# Designing a minibinder for the ribonuclease P protein

The target is the ribonuclease P protein component from Burkholderiaceae.

Target sequence: MKSSRIAELLKTRPATNGCWALYLEASINQQQPELGLAIAKKLAKRAVDRNKLKRLSRELIKSPAFGSKRDCVVKLRQAIGKNTQGKLRKHEQNTLRERLMELVHAAN

Starting binder: GVKVNQIFKTKDEVLEFLIKEAKSKEEFEEIYNLIKTSGRAKVDLSERDFDIMLDVWEMIKNDDYESPNQ

Computed backbone of the complex, before any changes:
């Protein structure tokens, strides 16, 4: 996604909860909607954990239930692993999946 | 310091220059303020523009950013 398109998306009011921000705007090219995934290193210090969060985000955003006509930036808002020395455990991963799914479903 | 030689006709040109040239948040602020005060920007640069451009710069340079293929 071009930096200019990211800037346009970040000007919109995101759908948010404590864990995620979801920025959406109608795609300039509806046949090739774009996705940006941003997981700040200060919020998730381990690359394996950031990759897990990116993967679950891709799955939810590309699902048929979401509708594919919008450009999207997904950002993590909450530090992970607060009680697990910075490590993403399965329960927290499931919680983060559910919280993003809530935003994705509400955006339909 | 970073030298600013170009004229910026759009906010996108300012943002692309900052992404290319700024190596730290401190350098980002210095370059942005230099562009704003030097008369090199032919567009109005607000406090909101700074916040948005900094967020984009941090996403691309300092955060783990991915734009997956379709």
């Amino acid at each position: 996604m071009k930096s200019s398109r990211i800037a346009e998306l970040l000007k919109t009011r995101p759908a948010t909860n404590g864990c995620w921000a979801l920025y959406l705007e109608a795609s300039i090219n509806q046949q090739q909607p774009e996705l940006g995934l941003a997981i700040a290193k200060k919020l998730a210090k381990r690359a394996v954990d950031r990759n897990k969060l990116k993967r679950l985000s891709r799955e939810l955003i590309k699902s048929p239930a979401f509708g594919s006509k919008r450009d999207c930036v997904v950002k993590l808002r909450q530090a992970i692993g607060k009680n697990t020395q910075g490590k993403l455990r399965k329960h927290e991963q499931n919680t983060l999946r559910e919280r993003l799914m809530e935003l994705v479903h509400a955006a339909n | 310091g970073v030298k600013v030689n170009q004229i910026f006709k759009t906010k996108d040109e300012v943002l692309e220059f900052l992404i290319k040239e700024a190596k730290s948040k401190e350098e980002f602020e210095e370059i942005y303020n230099l562009i704003k005060t030097s008369g090199r920007a032919k567009v109005d640069l607000s406090e909101r523009d700074f916040d948005i451009m900094l967020d984009v710069w941090e996403m691309i340079k300092n955060d783990d950013y991915e734009s997956p293929n379709q």

Every structure and effect here is computed, from comparisons of predicted complexes, and none is measured.

## The third helix and the tail

Problem: Is the R48→L/S67→K mutant predicted to be an improvement or a regression over the starting binder?

Solution: A large regression, with no reliable pose. In the parent sequence, R48 in the third helix hydrogen-bonds to the backbone of target K11, and S67 in the tail to the backbones of target M1 and L35. Leucine cannot form such a bond, and lysine is much longer than serine, so either mutation could be responsible.

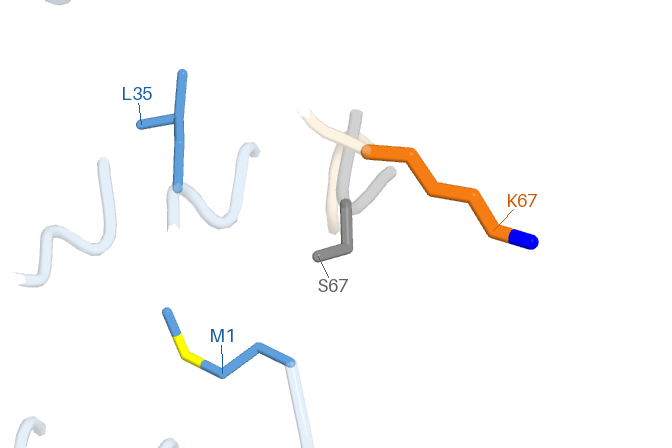
S67→K near target M1 and L35, with the mutant laid onto the parent's pose, the old side chain gray, the new one orange and target residues blue. Throughout, dashed lines are the polar contacts of just the one model drawn; a bond that most other predictions lack is treated as absent in the text.

Problem: Does I52→E/D63→M affect how the binder holds the target?

Solution: It seems to: predicted binding weakens sharply, and the binder cannot be placed with confidence. The parent's I52 rests against target A7, L10 and K11, and D63 against target A40. A charge on that largely nonpolar helical patch may be costly, but the mutations are not tested separately.

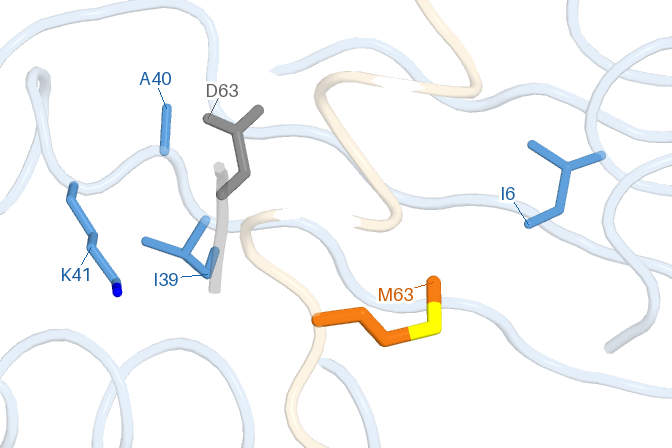
D63→M, laid onto the parent's pose, near target I39, A40 and K41.

## The tail along the target's strand

Problem: Does E66→D leave the binder's affinity intact?

Solution: No, predicted affinity drops. The binder's E66 pairs its backbone with target L37 and forms salt bridges with target K54 and R58. Aspartate keeps the backbone bond but loses the salt bridges, probably because it is one carbon shorter. Neighbouring Y65 also slips off target L37 and A38.

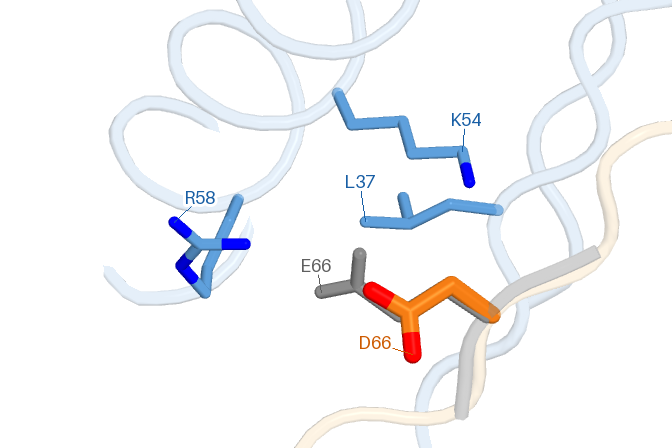
E66→D with target L37, K54 and R58.

Problem: If we introduce I60→Y/Y65→V, should we expect the binder to improve?

Solution: No, expect a decline. In the third helix, Y60 keeps isoleucine's contacts with target S3 and I6 and adds hydrogen bonds to the backbones of target M1 and S3. In the tail, V65 touches target M1 and I6 but gives up tyrosine's hold on target G36, L37 and A38. Binder D64 also loses its backbone bond to target I39, so a loosened tail may outweigh the gains.

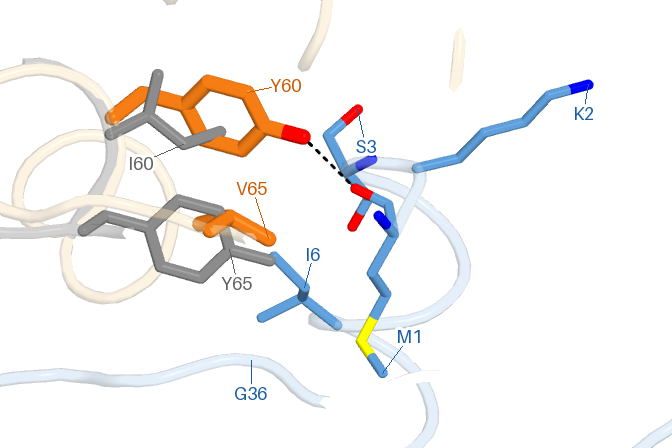
I60→Y/Y65→V near target M1, S3, I6 and G36, with the old binder laid onto the new pose.

Problem: In terms of binding, is S67→L a step up or down from the parent sequence?

Solution: A large predicted step down, leaving no dependable pose. Leucine is bulkier than serine and lacks the hydroxyl that bonds to the backbones of target M1 and L35. With only one mutation involved, this suggests the site needs a small polar side chain.

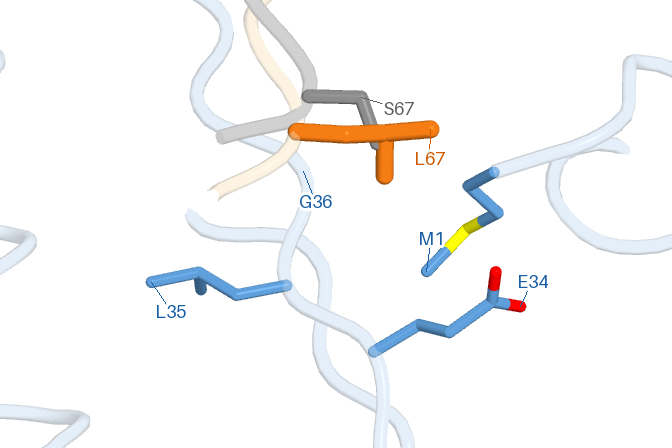
S67→L beside target M1, E34, L35 and G36.

Problem: Does E66→I change how the binder binds?

Solution: It seems to: modelled binding is much weaker. The salt bridges to target K54 and R58 disappear, as does the backbone bond to target L37, and isoleucine only grazes target L35 and G36. Aspartate preserved that backbone pairing, which may explain its smaller penalty.

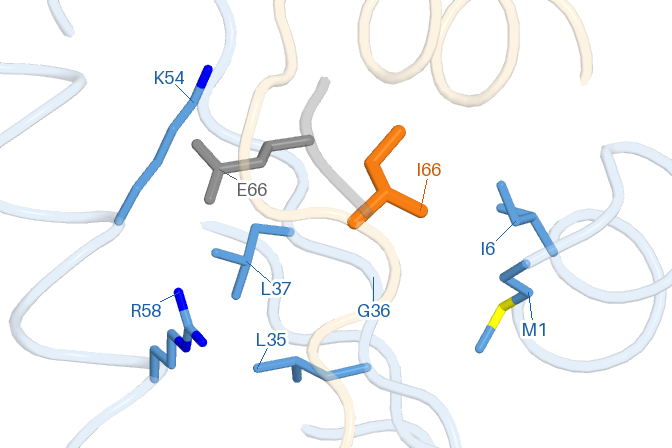
E66→I with target L35, G36, L37, K54 and R58.

## The helices and the tip of the tail

Problem: Does affinity hold up under L15→N?

Solution: No, computed affinity falls. L15, in the binder's first helix, leans on target S3, whereas asparagine merely brushes target S3 and S4. Although these target residues are polar, leucine's nonpolar bulk appears to fit better.

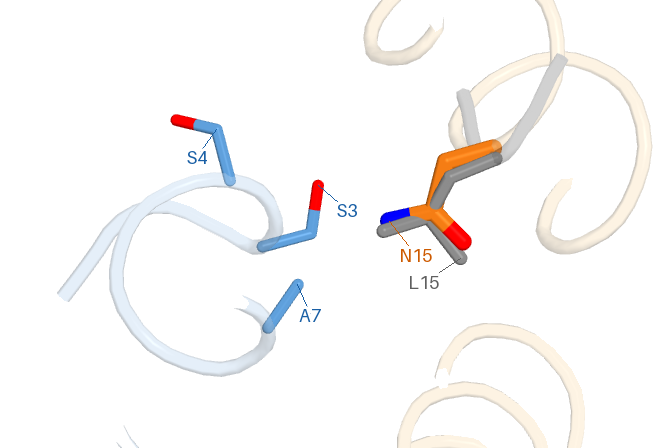
L15→N near target S3, S4 and A7.

Problem: Should we expect V56→I/Q70→G to improve the binder?

Solution: No, expect a steep decline and no trustworthy pose. The parent's V56 nestles against target S3, I6 and A7, where an extra carbon might crowd the helices. Glycine also removes the side chain with which Q70, the last residue, bonds to the backbone of target P33. Either change could matter.

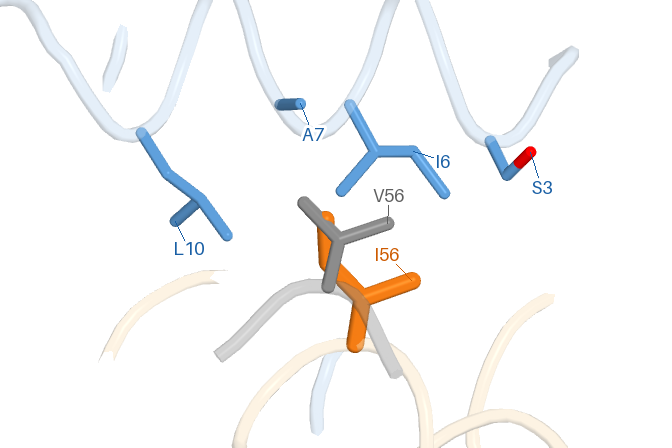
V56→I among target S3, I6, A7 and L10.

Problem: Is S67→T/Q70→N predicted to bind better or worse than the parent sequence?

Solution: Worse. T67 still bonds to the backbone of target M1, but no longer to target L35. The shorter N70 loses the bond to target P33 and only skims target K62. Both mutations are conservative, yet each gives up a hydrogen bond, suggesting that exact geometry matters here.

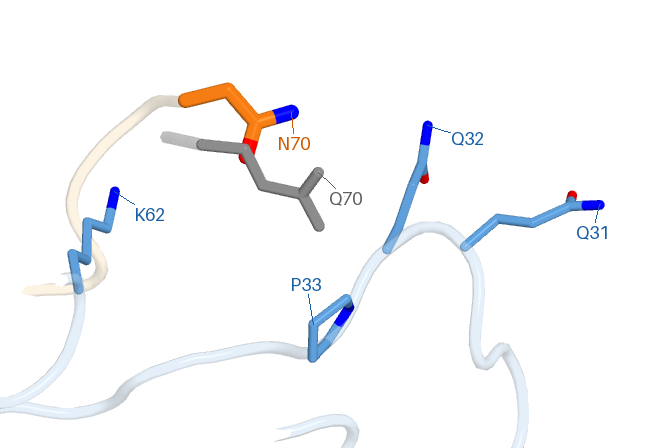
Q70→N near target Q32, P33 and K62.

Problem: Does Y65→Q/Q70→Y make a difference to binding?

Solution: It seems to: predicted binding weakens. Y70 trades the bond to target P33 for contact with target E34, L35 and K62, but Q65 finds no lasting partner. Binder M59 now touches target G36 and L37, which Y65 used to cover. A ring at the tip apparently does not replace one at position 65.

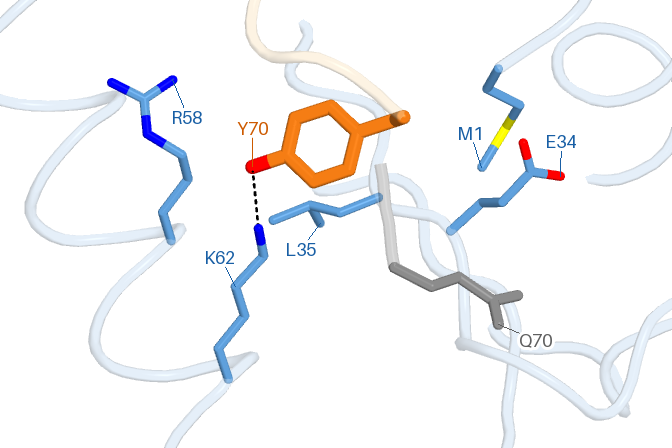
Q70→Y near target E34, L35 and K62, with the old binder laid onto the new pose.

## The first helix and the middle of the tail

Problem: Does I19→H leave affinity intact?

Solution: Yes, predicted affinity is about the same. In the first helix, isoleucine hardly reaches target S3, while histidine hydrogen-bonds to it. Binder M59, however, loses contact with target I6, A38 and K75, so gains and losses may cancel. The parent sequence keeps I19.

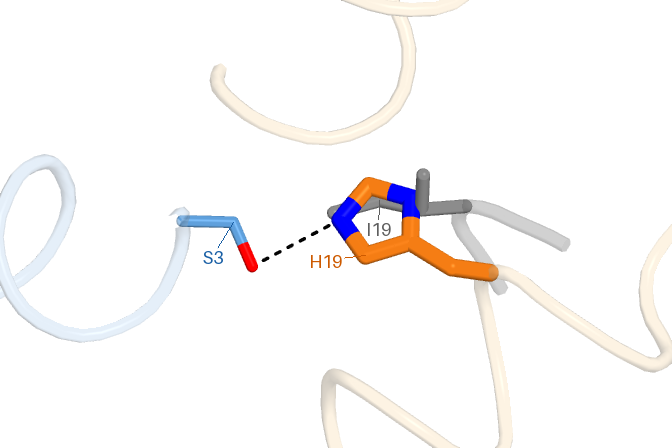
I19→H beside target S3.

Problem: If we make L15→F/Y65→H, should the binder improve?

Solution: No, expect a severe decline, with the pose left uncertain. Phenylalanine is bulkier than the leucine that meets target S3. Histidine is smaller and more polar than the tyrosine lying across target I6, G36, L37 and A38. Both are plausible causes.

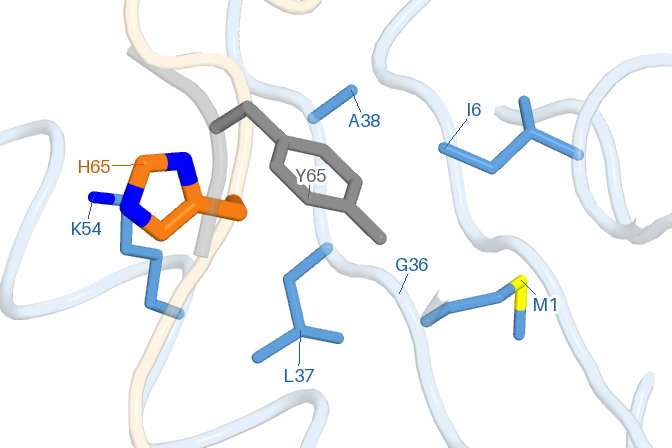
Y65→H, laid onto the parent's pose, near target I6, G36, L37 and A38.

Problem: Is E66→W/Q70→N an improvement or a regression over the parent sequence?

Solution: A predicted regression. W66 touches target L37 but loses glutamate's backbone bond and salt bridges, and N70 makes no stable contact. Binder Y65 and P68 also come away from target L37. Though this is a double mutant, it fits the view that bulk cannot replace charge at position 66.

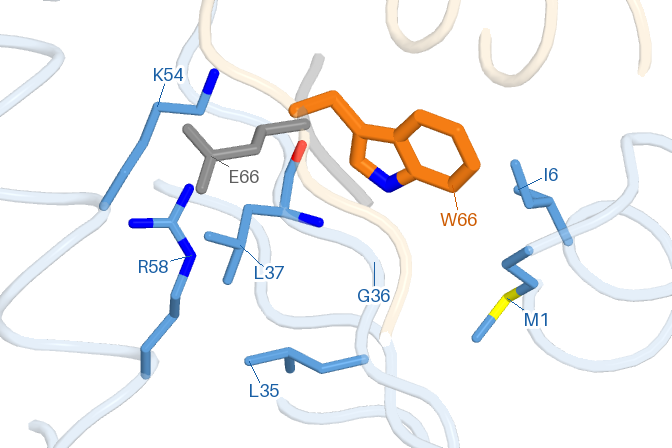
E66→W with target L37, K54 and R58.

Problem: Does L15→T affect binding?

Solution: It seems to: computed binding weakens. Threonine loses leucine's contact with target S3 and finds no consistent replacement. As with asparagine, a smaller, more polar side chain appears to leave this edge of the interface underfilled.

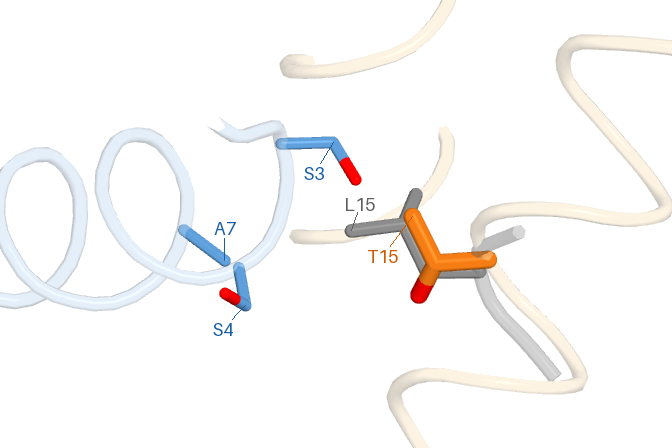
L15→T near target S3, S4 and A7.

## The third helix against the target's helix

Problem: Does I60→L leave the binder's affinity unchanged?

Solution: No, predicted affinity actually increases. Leucine touches target S3 and I6 more lightly than isoleucine does, while the backbone of binder D64 gains a hydrogen bond to target K54. Leucine generally suits helices better and may help the tail settle, but the contacts alone do not explain the gain. This mutant becomes the parent sequence.

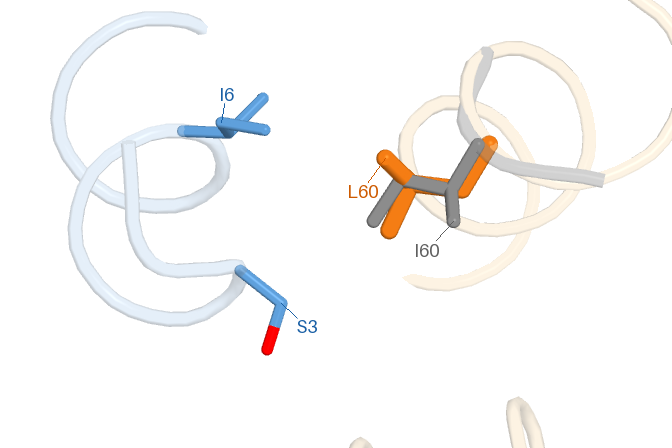
I60→L beside target S3 and I6.

Problem: Should we expect an improvement from I52→V?

Solution: No, expect no meaningful change. Valine keeps the contacts with target A7 and K11 but no longer reaches target L10. Binder D64's new bond to target K54 also goes, so neither interaction looks essential. The parent sequence retains I52.

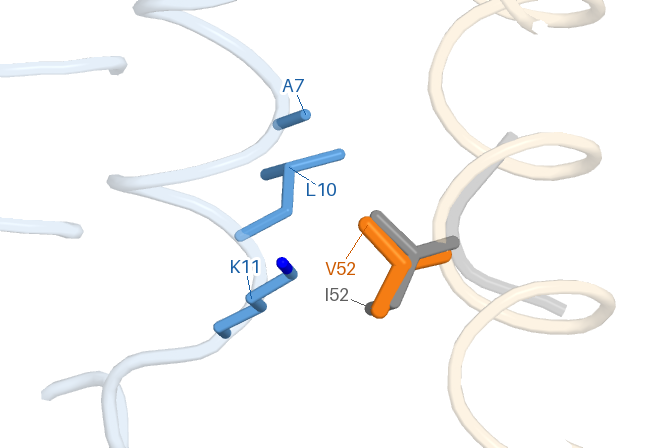
I52→V with target A7, L10 and K11.

Problem: Does L15→Q/M59→Q rank above or below the parent sequence for binding?

Solution: Far below in the prediction, with no credible pose. The parent's L15 meets target S3, and M59 lies between the target's helix (I6, L10) and strands (A38, K75). Polar amides probably suit these packing roles poorly, although the cost of M59→Q alone is unknown.

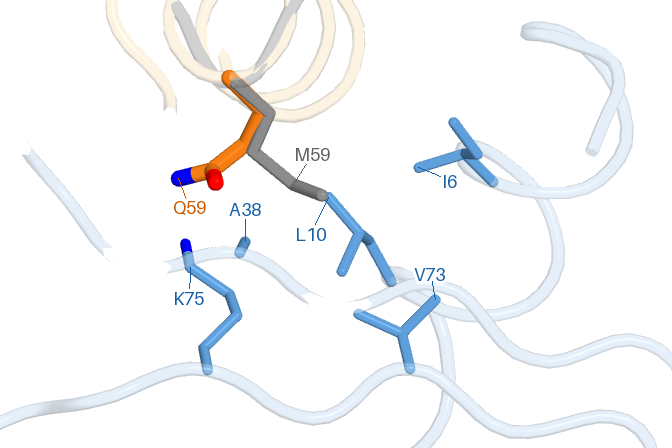
M59→Q, laid onto the parent's pose, among target I6, L10, A38 and K75.

## The patch between the target's helix and strands

Problem: Does D12→T/Y65→F affect how the binder binds?

Solution: It seems to: predicted binding improves. T12, in the first helix, touches target S4 as aspartate did. F65 keeps target I6, G36 and A38, lets go of L37 and picks up M1 and V73, while binder D64 gains a bond to the backbone of target K41. Dropping the hydroxyl may suit this nonpolar patch, but neither mutation can be credited alone. Both join L60 in the parent sequence.

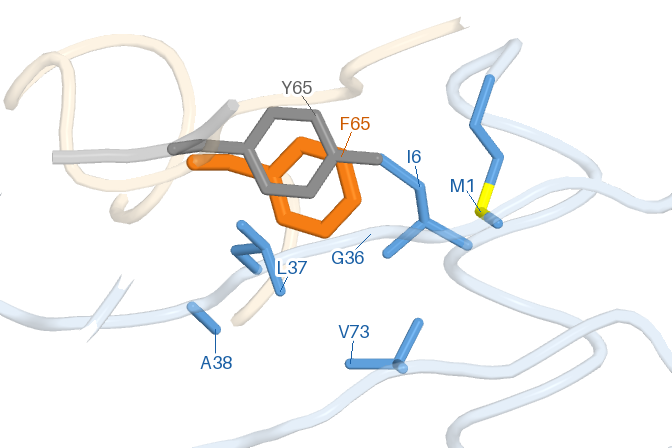
Y65→F among target M1, I6, G36, A38 and V73.

Problem: Does D63→G/F65→S leave affinity intact?

Solution: No, predicted affinity drops sharply. Position 63 is marginal either way, grazing target K41 before and target K54 after. S65 only brushes target M1, I6, G36 and L37, losing the ring's contacts with target A38 and V73. The vacated patch is a likely cause, though glycine may also loosen the tail. Neither mutation is kept.

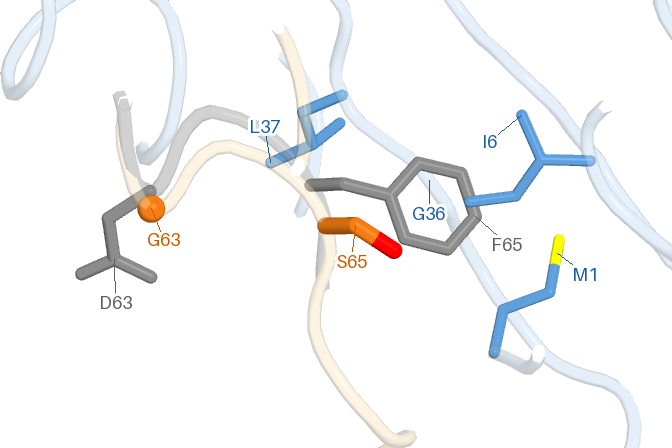
D63→G/F65→S near target M1, I6, G36 and L37, with the old binder laid onto the new pose.

## The whole interface

The best design carries D12→T/I60→L/Y65→F. It is predicted to bind far better than the starting binder, with a confidently modelled interface.

Final binder: GVKVNQIFKTKTEVLEFLIKEAKSKEEFEEIYNLIKTSGRAKVDLSERDFDIMLDVWEMLKNDDFESPNQ

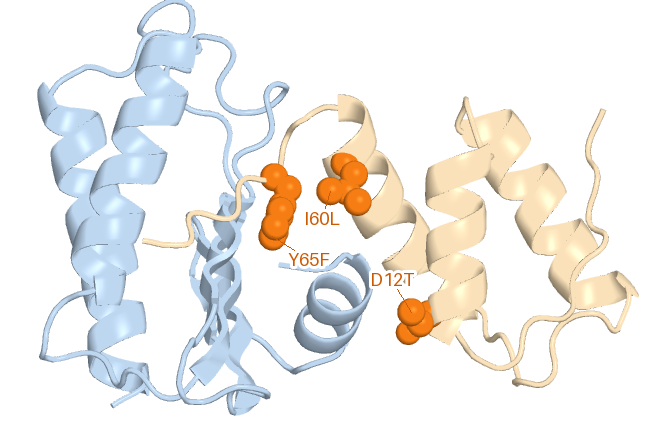
The final complex, with the target pale blue, the binder pale orange and the side chains that differ from the start as orange spheres.

## What this target wants

The predictions favor a binder that covers the target's first helix and runs its tail along the strand around target L37. Against the helix, they favor leucine at binder positions 15 and 60, and isoleucine or valine at 52. R48, V56 and M59 are sensible to keep, though each is changed only in a double mutant.

In the tail, the predictions favor a nonpolar ring at 65, glutamate at 66 to reach target K54 and R58, and serine at 67 to bond with the backbones of target M1 and L35. Backbone bonds from binder D64 and E66 to target I39 and L37 help align it.

They disfavor smaller polar residues at 15, a shortened or uncharged side chain at 66, and nonpolar bulk at 67. Every mutant with a small or more polar residue at 65 also fares worse, though always alongside another mutation.